Client: A phenylalanine on a target helix meets several nanobody side chains at once. The target is a TPR_REGION domain-containing protein from Bilateria, possibly just one domain of it.

Target sequence: MRSIITKAPSQIKVISVLFAIVYANKDRVDRHLELGKRFLAKGQFGDALSHYHAAIDLDPLNYQTLYRRATVYLAMGKSKSALPDLDKVVELKGDFTAVSLPF

Starting nanobody: DVQLVESGGGLVHPGGSLRLSCAASGRTSSLNAMGWFRQAPGKDREFVAAILLGLGYTYYADSVQGRFTISRDNDKNSVYLQMNSLKPEDTAVYYCAAAKQAYSVSDPSQYQYWGRGTQVTVSS

Computed backbone of the complex, before any changes:
């Protein structure tokens, strides 16, 4: 029997669901990043952090999101809170020059 | 343990300018933010502007954006509010405020230290 034919539709549906999940997470991350930027620009640091926390939960290895969260901590004067995020950015992109900028 | 003293208020015609000063003294090294709030008679205290004392980022209420500029003197623990293009609606007592930590620069409840205020009157 053609078990490949029986499994091919199921595998196609799984791949399609995985693409939809990845695409939906990317869109949700982008929305959180935009809202986080808007709240940071208004000096609403608590709201900015909430959105960046959510973006990091959805995509924990996105070094750009980690960098943005660190910039909120730096704006608040919380240098110690920013360091773990900046350390992770350097680990992910060893020559990312924006991470080396001063306090 | 932190004292704030405002100065520079006064009477000015519409379209005029004033520069407010706020001198901070005491244990100022614990401060992360300073700002200005104002209160007109019969109204709630409202946010005007804030500056973060670390990196110097500035924030403004929509009603003053483009007309007012907040700045600091790194050498003197002083914060200034340059007010240009003044309108009668800007008439209020202006308060300097300082916070050890602010999760929202526009929320007066997050500021622990307050000056006594200085009157600004914009009138013909």
């Amino acid at each position: 029997m053609r078990s490949i034919i029986t499994k091919a539709p199921s595998q196609i549906k799984v791949i399609s669901v995985l693409f939809a999940i990845v695409y939906a997470n990317k869109d949700r991350v982008d929305r959180h990043l935009e809202l986080g930027k808007r709240f940071l620009a208004k000096g609403q640091f608590g709201d900015a952090l909430s959105h960046y926390h959510a973006a990091i939960d959805l995509d924990p290895l996105n070094y750009q999101t980690l960098y943005r969260r660190a910039t909120v901590y730096l704006a608040m004067g919380k240098s110690k809170s920013a360091l773990p995020d900046l350390d992770k950015v350097v680990e992910l992109k060893g020559d990312f020059t924006a991470v080396s900028l001063p306090f | 343990d932190v004292q704030l003293v405002e100065s520079g208020g006064g009477l000015v015609h519409p379209g005029g300018s004033l520069r407010l000063s706020c001198a901070a003294s005491g244990r100022t090294s614990s401060l992360n933010a300073m700002g200005w709030f104002r209160q007109a008679p019969g109204k709630d205290r409202e946010f005007v502007a804030a500056i973060l004392l670390g990196l110097g980022y500035t924030y403004y209420a929509d009603s003053v954006q483009g007309r007012f500029t907040i700045s600091r003197d790194n050498d003197k623990n002083s914060v200034y509010l340059q007010m240009n293009s003044l309108k009668p609606e800007d008439t209020a007592v202006y308060y300097c405020a300082a916070a050890k930590q602010a999760y929202s620069v526009s929320d007066p409840s997050q500021y622990q230290y307050w000056g006594r205020g200085t009157q600004v009157t914009v009138s013909s």

Consultant: That is target F45, which touches binder L52, Y59 and V105. Numbering runs sequentially along each chain, without an antibody scheme. Every structure and every shift in binding here comes from computation, not measurement.

Client: Binder Y59, in CDR2, lies against target A41, K42, G43 and F45. What does Y59G do?

Consultant: It ranks far lower than the starting design, which remains our baseline. The mutant has no reliable predicted placement, probably because glycine removes the whole ring covering that patch.

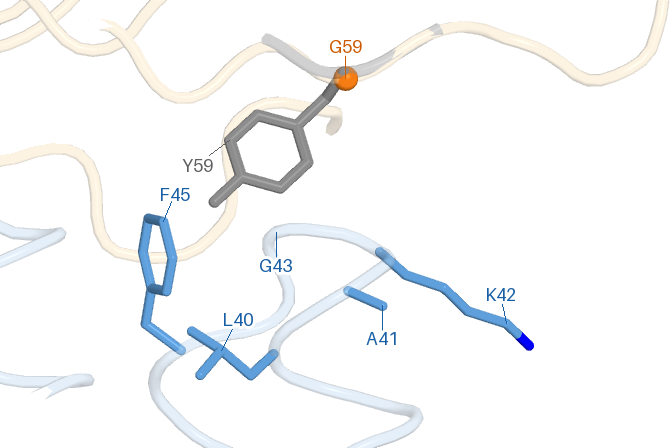
Y59G laid onto the earlier pose, with the old residue gray, the new one orange, and target L40, A41, K42, G43 and F45 blue. Here and below, any dashes link polar atoms that lie close in one sampled model; the text goes by what most predictions agree on, which may be fewer bonds.

Client: In CDR3, Y103 touches target G46 and M76, and its backbone hydrogen-bonds to the backbone of F45 and G46. How about Y103T?

Consultant: The predicted effect is negative, and the binder's position becomes uncertain. Threonine branches right beside the main chain, which may disturb that backbone pairing.

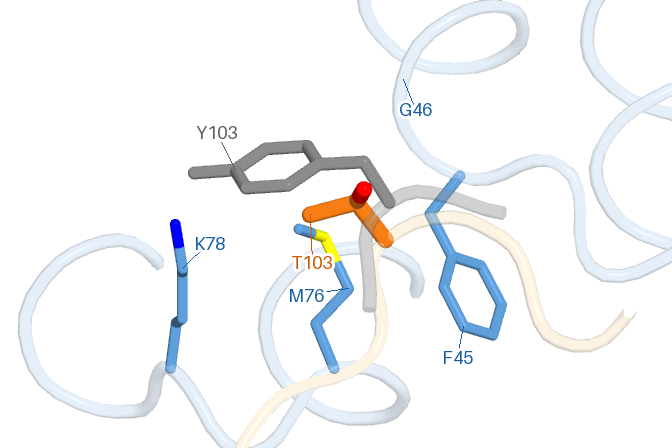
Y103T beside target F45, G46, M76 and K78.

Client: Back at the ring over target A41 to G43 and F45, what about Y59N?

Consultant: It underperforms by a wide margin in silico, with no convincing docked arrangement. Asparagine can hydrogen-bond, but presumably cannot replace tyrosine's broad, flat surface.

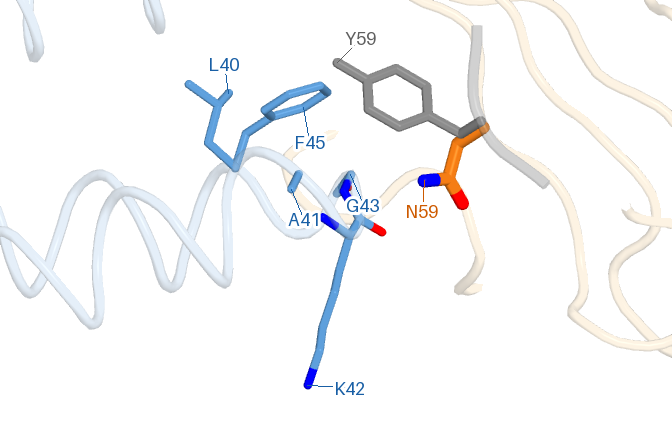
Y59N with target L40, A41, K42, G43 and F45.

Client: And Y103W, enlarging the ring next to target G46 and M76?

Consultant: It ranks about level, so tyrosine stays. Tryptophan keeps the backbone bonds and touches target L49 and M76, but the extra bulk seems to add nothing.

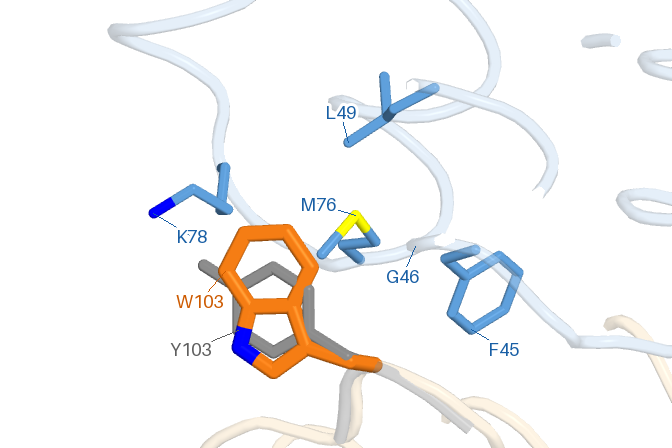
Y103W with target F45, G46, L49 and M76.

Client: Y103K trades that same ring by G46 and M76 for a flexible, charged chain. How does it fare?

Consultant: It ranks higher and becomes the baseline. Lysine retains the backbone bonds and the M76 contact. Elsewhere, binder N32 gains a hydrogen bond to the target A75 backbone and touches G77, while binder L55 reaches A75. Binder Q101 loses its bond to the target M76 backbone. Shedding the ring may let the loops settle differently, and no salt bridge appears that would credit the charge.

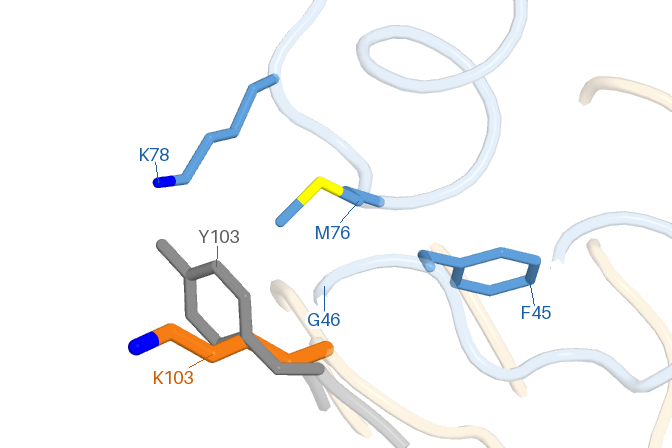
Y103K beside target F45, G46, M76 and K78.

Client: G54 in CDR2 only grazes target P102. What happens with G54L?

Consultant: The predicted effect is positive, so L54 joins K103 in the baseline. Leucine rests against P102 and F103 in a target loop. Covering those nonpolar residues could help, as could replacing a flexible glycine.

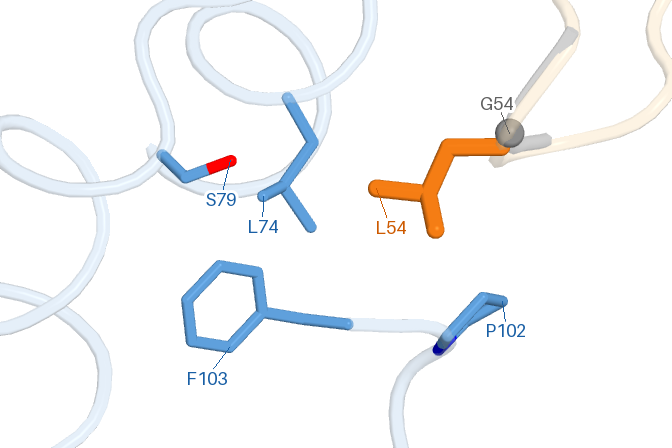
G54L near target L74, S79, P102 and F103.

Client: Binder K103 touches target M76 and pairs with the F45 and G46 backbone. What about K103S?

Consultant: The ranking is essentially unchanged, and lysine stays. Serine loses the M76 contact but keeps the backbone bonds. This suggests that the main chain matters most here, with unbranched side chains fitting better than rings or threonine.

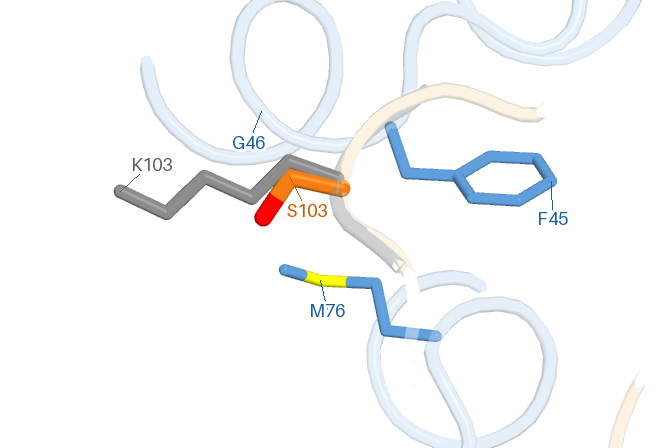
K103S with target F45, G46 and M76.

Client: N32, in CDR1, bonds to the target A75 backbone and touches G77. How does N32L compare?

Consultant: It ranks far lower, and the complex cannot be modelled with confidence. Leucine is similar in size but lacks the amide, so it likely leaves a polar backbone group without its partner.

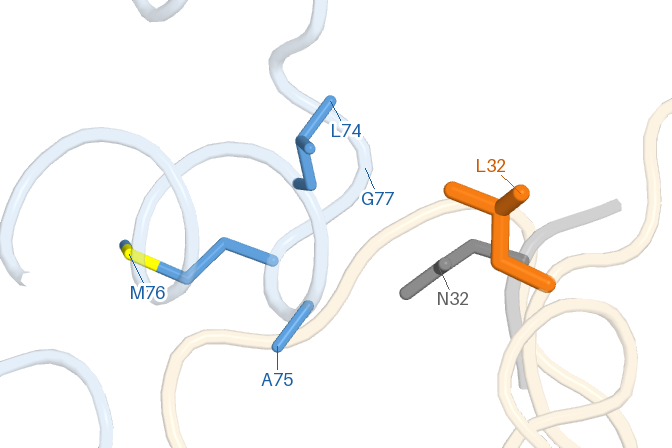
N32L near target L74, A75, M76 and G77.

Client: Y57 in CDR2 now just brushes target T71. What does Y57W give?

Consultant: A neutral predicted effect, so the swap is not kept. Tryptophan lies against target L40 and T71, yet those added contacts bring no evident benefit.

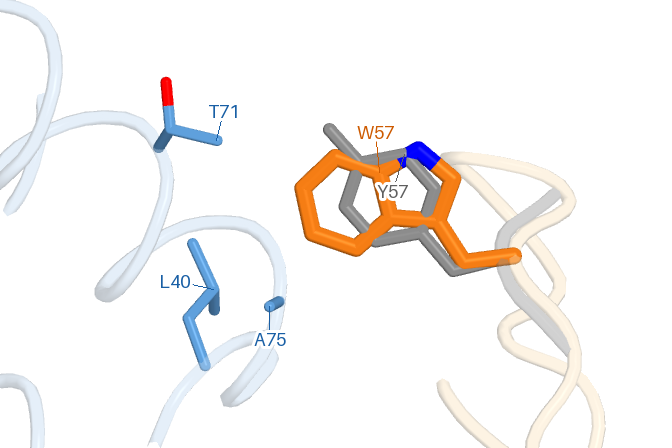
Y57W with target L40, T71 and A75.

Client: K100 in CDR3 sits at the fringe of target M76 and G77. And K100Q?

Consultant: It ranks alongside the baseline, which stands. Glutamine is just as marginal to those residues, so the charge here probably contributes little.

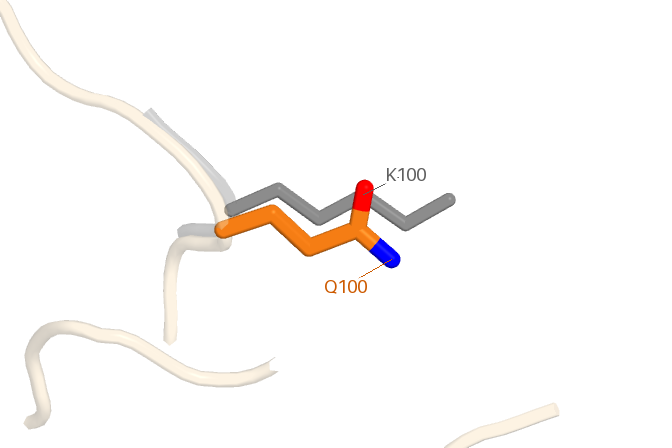
K100Q, with no target residue near enough to draw.

Client: In this baseline, Y59 hydrogen-bonds to the target L40 backbone as well as covering A41, K42, G43 and F45. What about Y59L?

Consultant: The predicted effect is strongly negative, and no dependable pose emerges. Hydrophobicity alone seems insufficient, since leucine offers neither a flat ring nor a side-chain hydrogen bond.

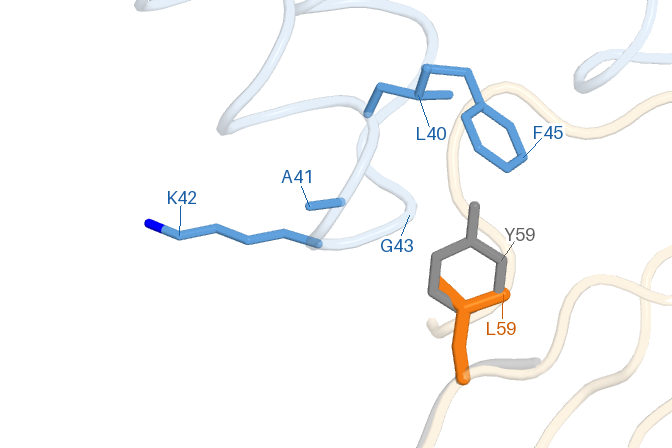
Y59L laid onto the earlier pose, with target L40, A41, K42, G43 and F45.

Client: Q101 in CDR3 leans against target G77 and K78. How does Q101E do?

Consultant: It performs much like the baseline in silico, so glutamine stays. Glutamate forms a salt bridge with K78 and loses the G77 contact. The cost of drawing charges away from water may cancel their attraction.

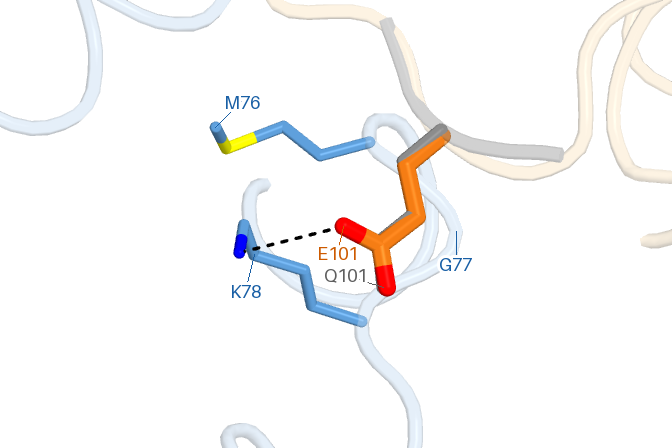
Q101E beside target M76, G77 and K78.

Client: Binder L54 contacts target P102 and F103. What follows from L54Y?

Consultant: The mutant ranks about the same, and leucine is retained. Tyrosine makes no consistent target contact, so contacts do not explain the tie. Perhaps the earlier gain owes more to replacing glycine than to covering that loop.

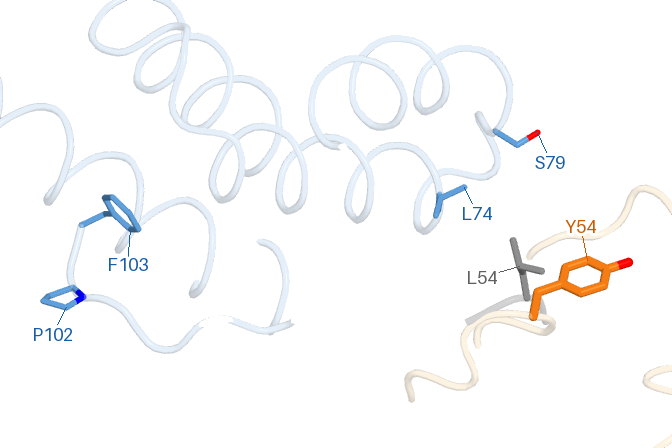
L54Y near target L74, S79, P102 and F103.

Client: Y59W puts a different ring where tyrosine bonds to target L40 and covers A41 to G43 and F45. What is the result?

Consultant: It underperforms in silico. Tryptophan hydrogen-bonds to the L40 and A41 backbone and still touches K42, G43 and F45. However, binder L52 loses target F45, and binder L55 loses target A75. The larger ring seems to preserve the local fit, unlike the smaller replacements, while displacing the rest of CDR2.

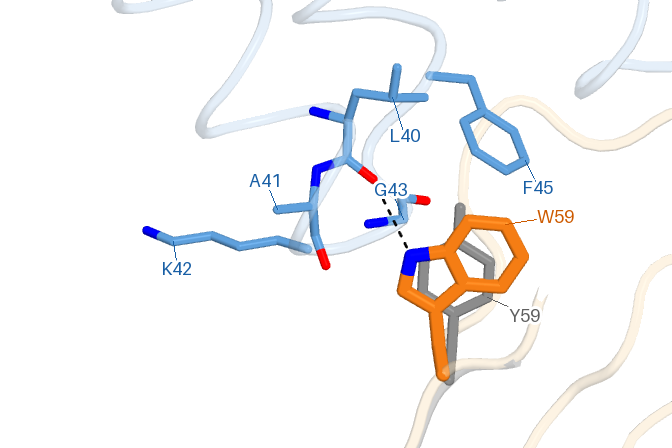
Y59W with target L40, A41, K42, G43 and F45.

Client: L52 in CDR2 sits against target F45 and A75. What about L52K?

Consultant: That mutant ranks far lower, with no trustworthy placement on the target. The likely cause is a charge pushed into a nonpolar patch.

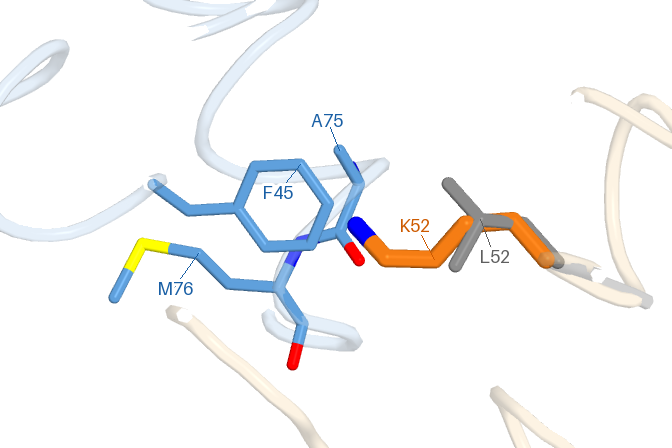
L52K laid onto the earlier pose, with target F45, A75 and M76.

Client: And Y57I, where tyrosine only skims target T71?

Consultant: Its rank hardly moves, so tyrosine stays. Isoleucine touches target F103, and binder L55 now does too. As with tryptophan, new contacts leave the outcome level, suggesting a tolerant position.

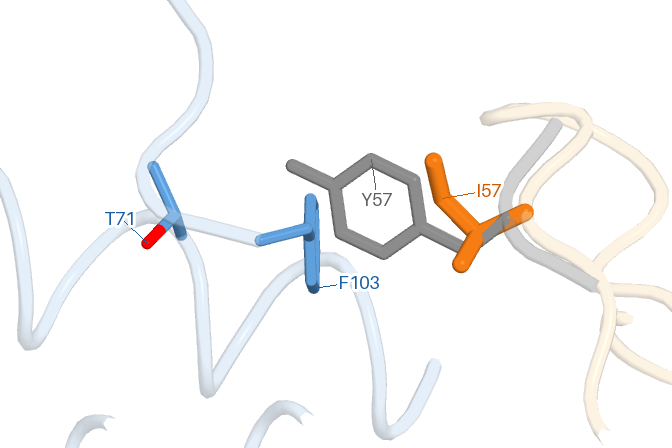
Y57I with target T71 and F103.

Client: Which design comes out best overall?

Consultant: The one carrying Y103K and G54L. It ranks far higher than the start, and its predicted interface is moderately confident.

Final nanobody: DVQLVESGGGLVHPGGSLRLSCAASGRTSSLNAMGWFRQAPGKDREFVAAILLLLGYTYYADSVQGRFTISRDNDKNSVYLQMNSLKPEDTAVYYCAAAKQAKSVSDPSQYQYWGRGTQVTVSS

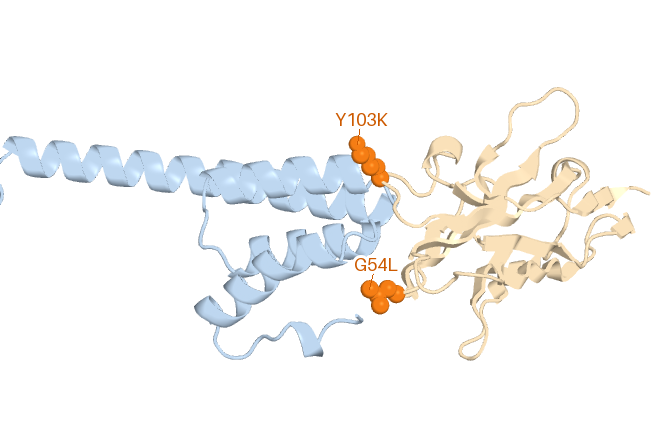
The final complex, with the target pale blue, the binder pale orange, and the G54L and Y103K side chains as orange spheres.

Client: So what does this target want from a binder?

Consultant: The predictions favor nonpolar cover for target F45 and A75, surrounded by hydrogen bonds to the target backbone. On the binder, that means tyrosine at 59, leucine at 52 and asparagine's amide at 32. Position 103 pairs through its backbone and does best with unbranched lysine or serine, while 54 prefers leucine or tyrosine to glycine.

In the model, binder A102 and V105 also pair with the backbone of target M76 and G43, respectively. Binder S104 and S106 bond to target Q44, and binder L55 covers target L74, A75 and P102, though no swap tests these positions. Binder positions 57, 100 and 101 tolerate the swaps tried without gaining from them.

The predictions argue against shrinking or enlarging the ring at 59, putting a charge like lysine's at 52, making 32 nonpolar, or placing threonine at 103. An added contact or salt bridge alone is no reason to expect tighter binding.